# Side-chain substitutions in a nanobody designed against FliS

The target was the flagellar secretion chaperone FliS from Alcaligenaceae, and the binder was a nanobody of 113 residues.

Target sequence: MQGFGSFGARAYASVGVETKVTSSNPHALVLMLFDGALDSVQRALVCLEEKDIPGKAKAIVRADRIISEGLRASLDPSTGGQLAERLEALYDYMSRRLVVANAGNDPDALLEVQKLLRELRGAWAEISPTAQAA

Starting nanobody: QVQLQESGGGLVQAGGSLRLSCAASGNISRISIMGWYRQAPGKEREFVAAINRDGGTIYADSVKGRFTISRDNAKNTVYLQMNSLKPEDTAVYYCASNFGDYWGQGTQVTVSS

Predicted starting complex, target first:
């Protein structure tokens, strides 16, 4: 009955519900998911530098959930075609690199994920920027 | 460790307004997203609004047009201005960082008819 804790499950269930509720602004939601993942990866890097292994693990798990449950859920395979398949593969790759980083306390794997997230966020911002009408 | 403290809840008549505040403290240097969630009795917690460091915002459809989220980065504080309140807005409102990475203890908002 009680799984990963109702708090964590509710947060991701709320993202799913809020994706339907905020579908009128999915571009902004995806940008915020990228920002959240980037914040979590950066926190993991800081925790590694400070030798805070429990904090590092918490931050990596959070980043992985944002990527694998938030960003992946925002894909629309019916309209995204090959782009959606490529993004899903990249999200899966990043999730696997986060596992490596967590198990080995590996800052290089975190830096790789950080770079990919920055590149994907940048591309996403340019596809449908809210300021392009200006 | 991050601490989030909500304030500003209370009892208000339908059609009225309230402004909630959430002050963040502790190791906050990397919090880029702050948001509000609410939980009515017997219901699951639901998303209300979120704001990023640059001021970009998203809202649940049920509150869009009535609620406004804003932030003061110098004070590490996020606000939720709630206008045109309805009885169905009655809930405990929670501040959260990074989509639920850290949570406040909640503040009660009660809207009477």

The site lay mainly on helices, where the hydrophobic FliS M32 sat near acidic D35 and D39 and basic R43 and R62. Nanobody I33, N52, I58 and F99 gathered around the methionine, while S32 hydrogen-bonded to FliS D39 and D101 formed a salt bridge with FliS R43.

All structures and binding outcomes were computed, and none was tested by experiment. Numbering runs sequentially along each chain, and residues belong to the nanobody unless assigned to FliS. Each variant was made from the best design so far, called the working design, and compared with it.

## 1. S32→K + Y59→D

Predicted binding by the S32→K + Y59→D variant fell far behind that of the starting design. In CDR1, S32 had bonded to FliS D39 through both backbone and side chain, whereas Y59 in CDR2 had no consistent contact. Lysine might seem a natural partner for aspartate, but the variant could not be placed reliably, and neither substitution could be singled out.

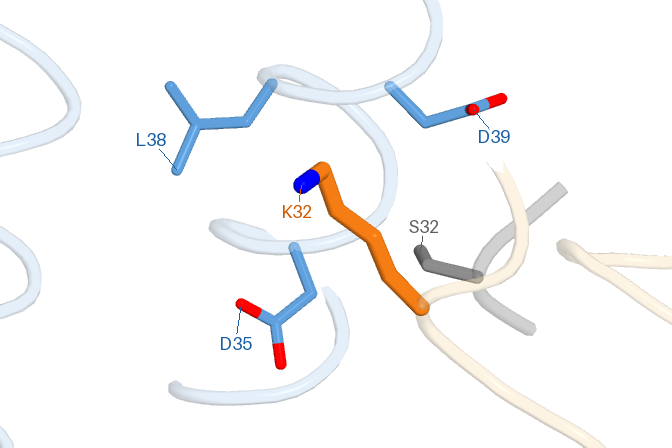
S32→K near FliS D35, L38 and D39, with the old side chain gray, the new one orange and target residues blue. These views use one predicted model apiece and draw its polar contacts as dashes; the text counts only contacts that most of the models share.

## 2. R53→Y + N98→K

Relative to the working design, R53→Y + N98→K was predicted to strongly disfavor complex formation. R53 in CDR2 had lacked a regular partner, and N98 in CDR3 had made a backbone hydrogen bond to FliS R62. A lysine near that arginine may have been repelled, although the variant's binding geometry was uncertain.

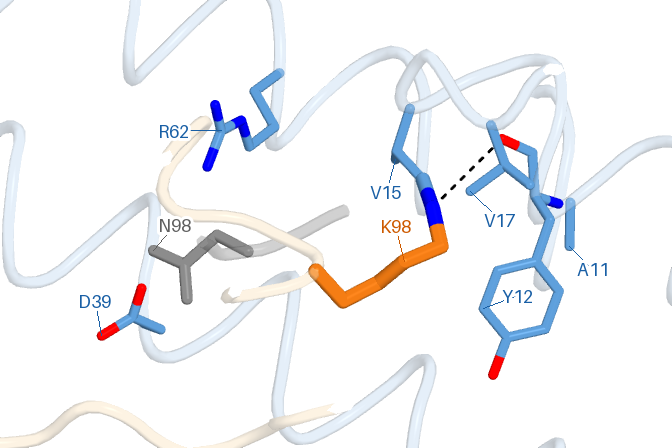
N98→K with FliS Y12, V15, D39 and R62.

## 3. N52→D

With N52→D, the modeled complex seemed much more loosely bound. N52 in CDR2 had rested against FliS M32, and no dependable pose emerged after the change. Aspartate is nearly the same size as asparagine, so its negative charge, close to the methionine and to FliS D35, was a likely cause.

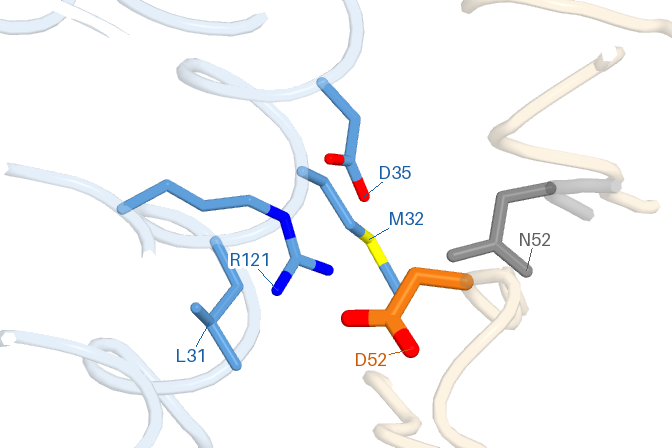
N52→D beside FliS L31, M32, D35 and R121.

## 4. G56→K + Y59→P

For G56→K + Y59→P, the prediction was weaker binding. In CDR2, G56 had only grazed FliS M32, and Y59 had made no lasting contact. Lysine may have suited that nonpolar surface poorly, or proline may have distorted the backbone, but no clear pose was available to distinguish these explanations.

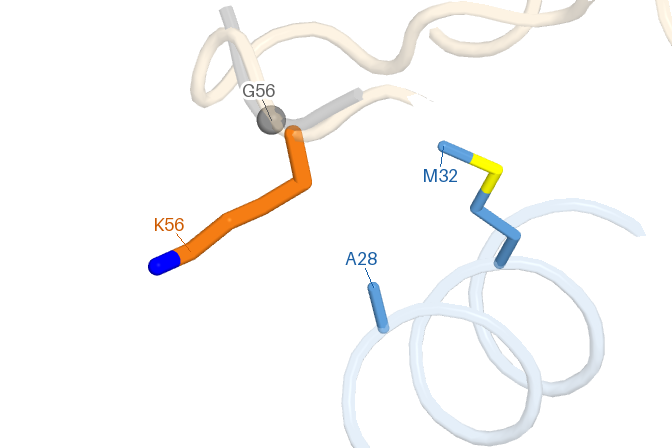
G56→K near FliS A28 and M32.

## 5. F99→R

Following F99→R, the nanobody was expected to bind far less tightly. F99 in CDR3 had lain against FliS M32, whereas the arginine variant found no well-defined position. Exchanging an aromatic ring for a charged group probably sacrificed hydrophobic packing. The starting sequence remained the working design.

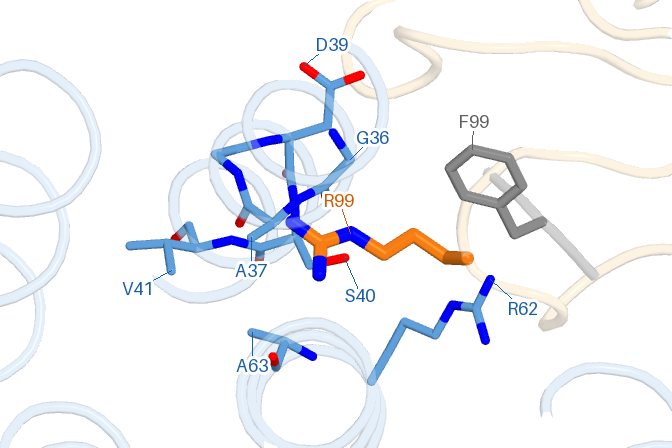
F99→R laid onto the earlier design's pose, near FliS G36, D39, S40 and R62.

## 6. F99→W

The F99→W variant looked like a far better binder in the predictions and became the working design. Tryptophan kept the contact with FliS M32, reached FliS Y12, V15 and V17, and made a backbone hydrogen bond to FliS R62. Its larger ring system probably buried more nonpolar surface.

Elsewhere, I33, T57 and Y59 gained backbone hydrogen bonds to FliS D39, S23 and T22, respectively, while D61 and D101 lost some packing.

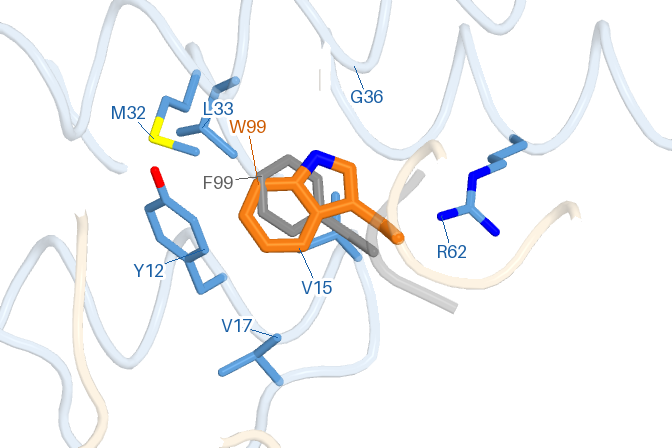
F99→W among FliS Y12, V15, V17, M32 and R62.

## 7. I31→F + G56→L

Computed binding by the I31→F + G56→L variant surpassed that of the working design, and both substitutions were kept. Position 31 in CDR1 only brushed FliS D39 before and after. Leucine, however, covered FliS A28, L31 and M32, a nonpolar patch that glycine had scarcely reached. This plausibly helped, although the two effects were not separated.

The pose also shifted. I58 gained packing against FliS A28 and N98 against FliS G36, while R30 left FliS Q42.

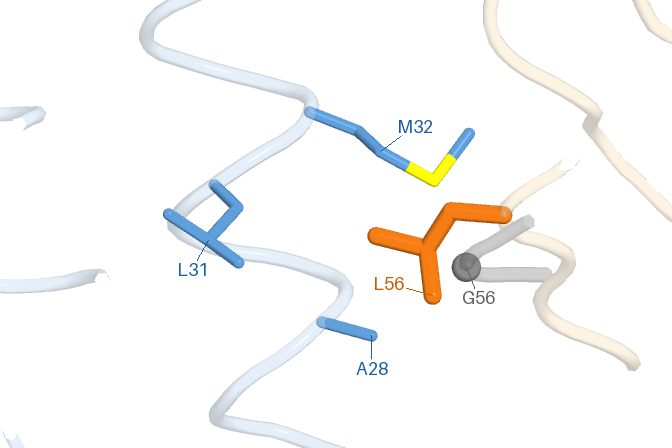
G56→L beside FliS A28, L31 and M32.

## 8. W99→F + G100→R

Compared with the working design, W99→F + G100→R was predicted to make association much less favorable. W99 had by then settled against FliS V21, L29, M32, L33 and I66, with hydrogen bonds to FliS R62 and the backbone of FliS M32. In a shifted pose, phenylalanine met FliS V15, V17 and M32 but made neither bond. Arginine added packing on FliS V15 and G16, which apparently could not compensate.

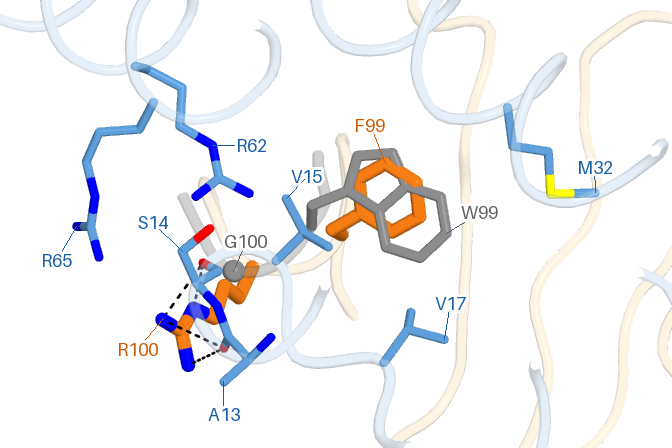
W99→F + G100→R with FliS V15, V17, M32 and R62.

## 9. N52→H + N98→W

With N52→H + N98→W, the computed complex appeared far looser and had no reliable geometry. N52 had touched FliS M32 and bonded to FliS D35, while N98 had lain against FliS G36 and bonded to FliS S40. Both small amides fitted close to the helix, where bulkier rings may have lacked room.

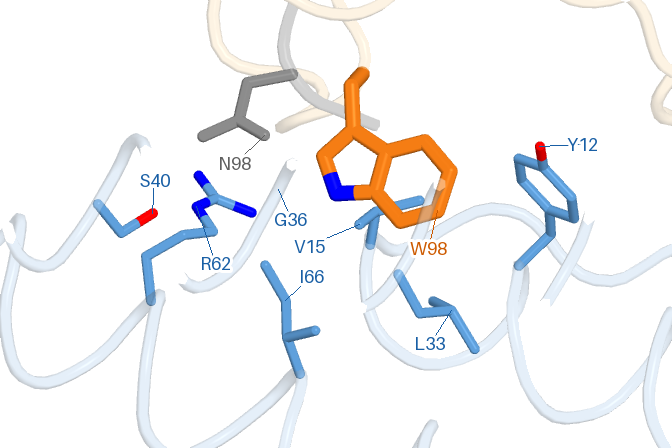
N98→W near FliS L33, G36, S40 and R62.

## 10. W99→F

For W99→F alone, the predicted verdict was worse binding. Phenylalanine contacted FliS V15 and M32 and kept the backbone bond to FliS R62, but missed FliS V21, L29, L33 and I66. It also lacked tryptophan's ring NH, the likely donor to the backbone of FliS M32. Both ring size and hydrogen bonding therefore seemed to matter.

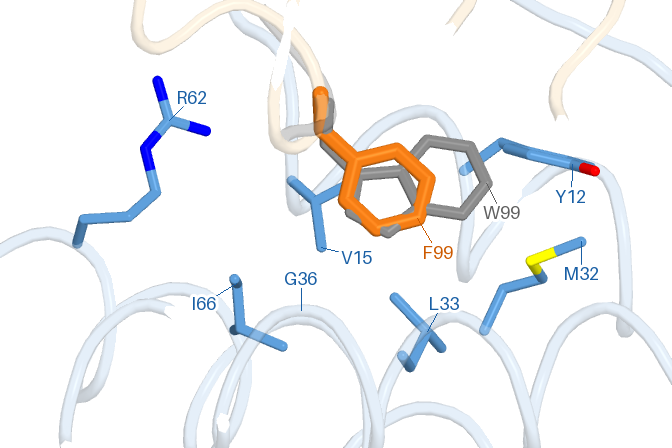
W99→F among FliS V15, M32, L33, R62 and I66.

## 11. W99→T + G100→K

After W99→T + G100→K, much weaker binding was expected. Threonine only skimmed FliS D39, S40 and R62, abandoning the hydrophobic patch. As the pose moved, K100 formed a salt bridge with FliS E18 and D54 with FliS R121, but L56 lost FliS M32 and N98 lost FliS G36 and S40. The new charge pairs were apparently a poor exchange for the central packing.

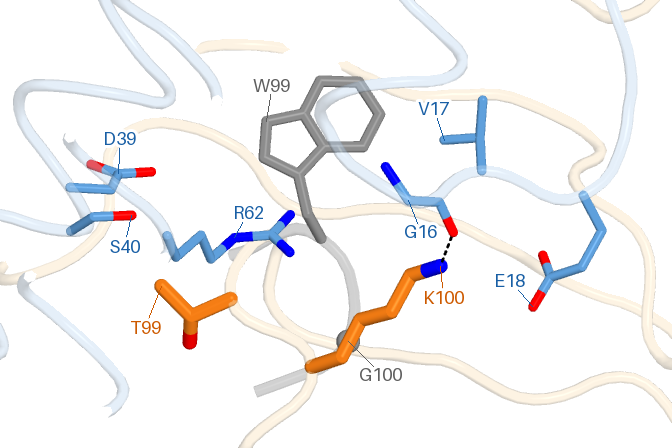
W99→T + G100→K near FliS G16, E18, D39 and R62, with the old binder laid onto the new pose.

## 12. S32→F + N52→V

The modeled S32→F + N52→V variant looked like a much poorer binder than the working design. S32 and N52 had hydrogen-bonded to FliS D39 and D35, respectively, and neither new side chain could do so. Nonpolar groups beside these acids may have been costly, but no trustworthy pose confirmed this.

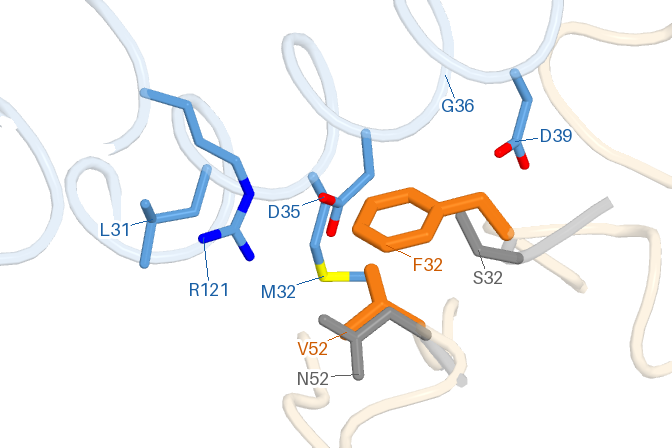
S32→F + N52→V laid onto the earlier design's pose, beside FliS M32, D35 and D39.

## 13. R30→S + W99→F

Predicted binding by the R30→S + W99→F variant trailed that of the working design. Position 30 in CDR1 made only glancing contacts with either side chain. In an altered pose, F99 packed against just FliS M32 and L33, and N52 slipped off the methionine. The result agreed with variant 10, so removing tryptophan could account for it.

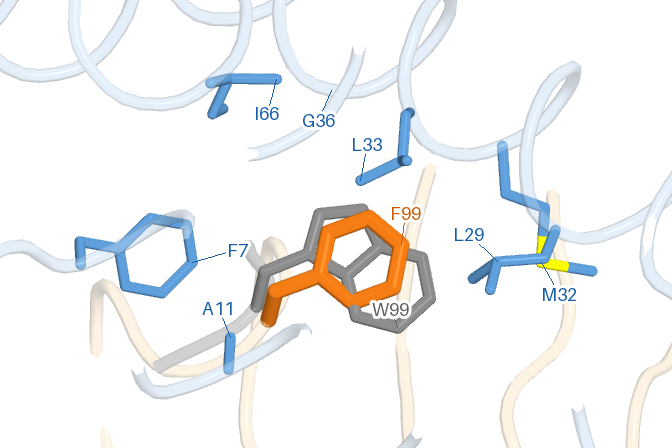
W99→F with FliS L29, M32, L33 and I66.

## 14. N27→Y + I58→L

Relative to the working design, N27→Y + I58→L was predicted to favor complex formation, and both substitutions were carried forward. N27 in CDR1 had no stable partner, but tyrosine lay against FliS R43 and V46 and made a backbone hydrogen bond to the arginine. Position 58 kept FliS L29 while trading FliS A28 and M32 for S23 and N25.

F31 also gained packing on FliS D39 as S32 lost a hydrogen bond to it. Extending the interface along the helix was a plausible benefit, though either substitution could have contributed.

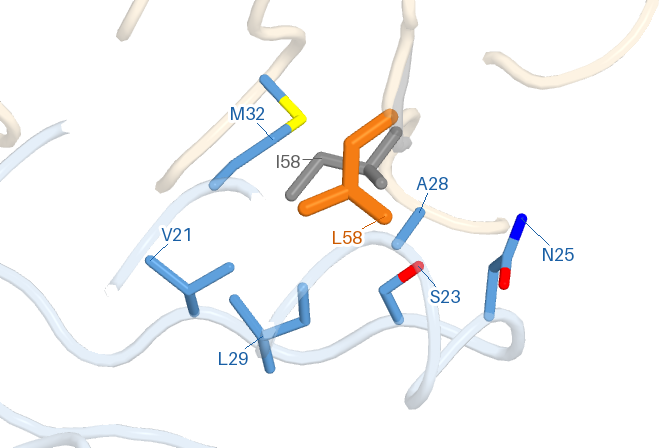
I58→L among FliS S23, N25, A28, L29 and M32.

## 15. S29→V

With S29→V, the modeled complex seemed less firmly bound. This CDR1 serine had hydrogen-bonded to FliS D39 and touched FliS Q42, whereas valine held no persistent contact. Nearby, Y27 lost its packing on FliS R43 and V46, and F31 on FliS D39, suggesting that the small hydroxyl side chain had helped position the loop.

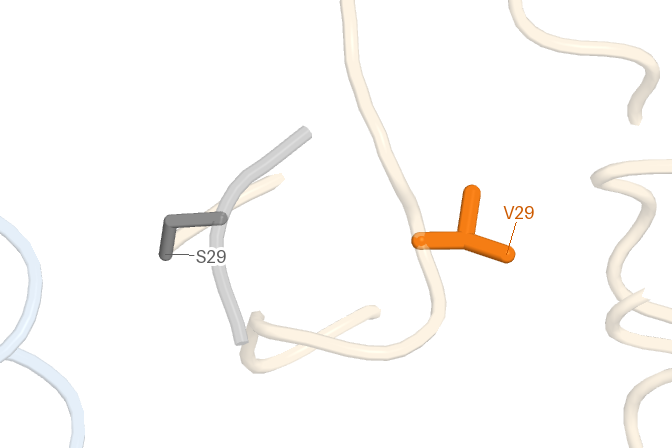
S29→V with the old binder laid onto the new pose and no target residue close enough to be drawn.

## 16. L58→E + Y59→Q

The computed call on L58→E + Y59→Q was poorer binding. Glutamate bonded to FliS Y12 and contacted FliS L29 and M32, giving up leucine's contacts with FliS S23 and N25. Q59 hardly reached FliS V21. Holding a charge against nonpolar residues may have cost more than the new hydrogen bond returned.

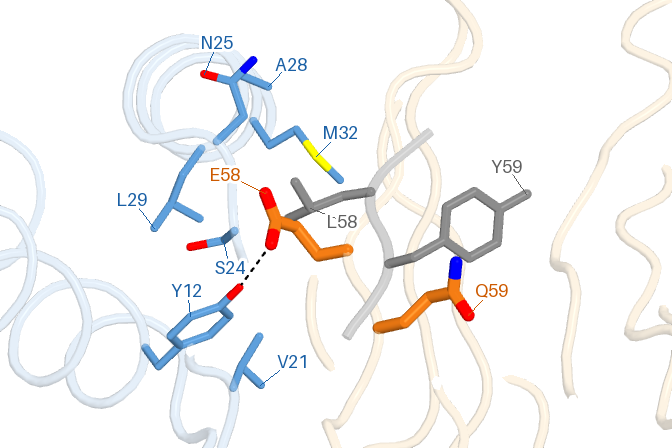
L58→E + Y59→Q near FliS Y12, V21, L29 and M32.

## 17. F31→S

Following F31→S, the nanobody was predicted to bind less tightly. Although peripheral when introduced, F31 had come to rest against FliS L38, D39, Q42 and R118. Serine retained only a faint contact with the aspartate. The pose shifted, and Y27, Y37 and W99 each lost some packing, so the ring probably helped seat the binder.

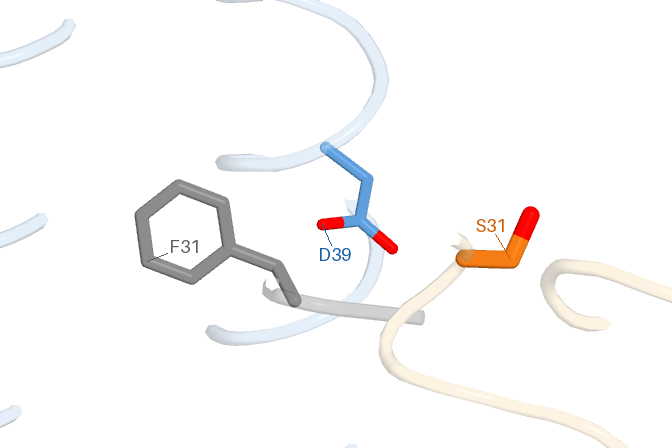
F31→S near FliS D39, with the old binder laid onto the new pose.

## 18. S32→Q + L58→F

The S32→Q + L58→F variant looked like a weaker binder in the predictions and was not kept. Where serine had barely met FliS D39, glutamine packed against FliS D35 and D39 and made a backbone bond to the latter. F58 kept FliS N25 and L29 but lost FliS S23. The larger side chains may have displaced the binder, since Y27, Y37 and F47 lost packing on FliS V46, T19 and V21, respectively.

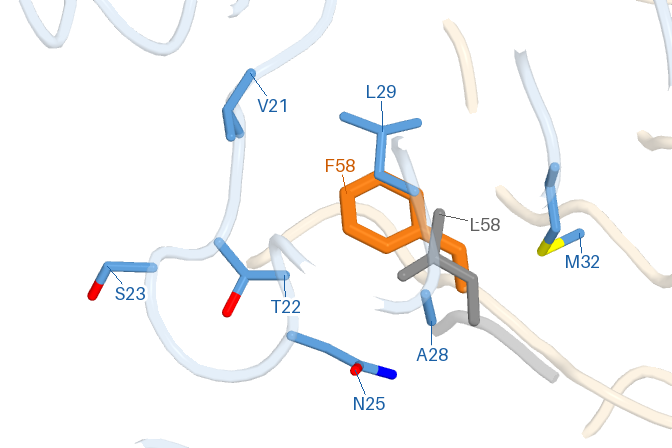
L58→F beside FliS S23, N25 and L29.

## The final design and what FliS favors

The best design was variant 14, which carried N27→Y + I31→F + G56→L + I58→L + F99→W and was predicted to bind far better than the starting nanobody.

Final sequence: QVQLQESGGGLVQAGGSLRLSCAASGYISRFSIMGWYRQAPGKEREFVAAINRDGLTLYADSVKGRFTISRDNAKNTVYLQMNSLKPEDTAVYYCASNWGDYWGQGTQVTVSS

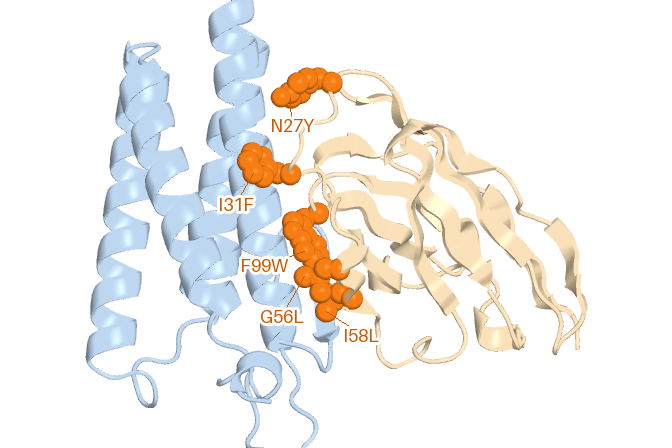
The final complex, with FliS pale blue, the nanobody pale orange and side chains that differ from the start as orange spheres.

The predictions favored broad hydrophobic coverage around FliS M32. Tryptophan at position 99 had the clearest support, combining extensive packing with a hydrogen bond to the target backbone. Leucines at 56 and 58 covered the adjoining surface, and aromatic rings at 27 and 31 followed the helix toward FliS V46. Of these four, only F31 was tested in isolation.

Near FliS D35, D39 and S40, the predictions favored small hydrogen-bonding side chains: serine at 29 and asparagine at 52 and, on less direct evidence, at 98. They disfavored smaller or charged residues at 99, aspartate at 52, valine at 29 and serine at 31. Larger residues at 32 or 98, and charges at 56, 58 or 100, appeared only in losing pairs and so warranted caution. New peripheral contacts did not rescue predicted binding when the packing around FliS M32 was given up.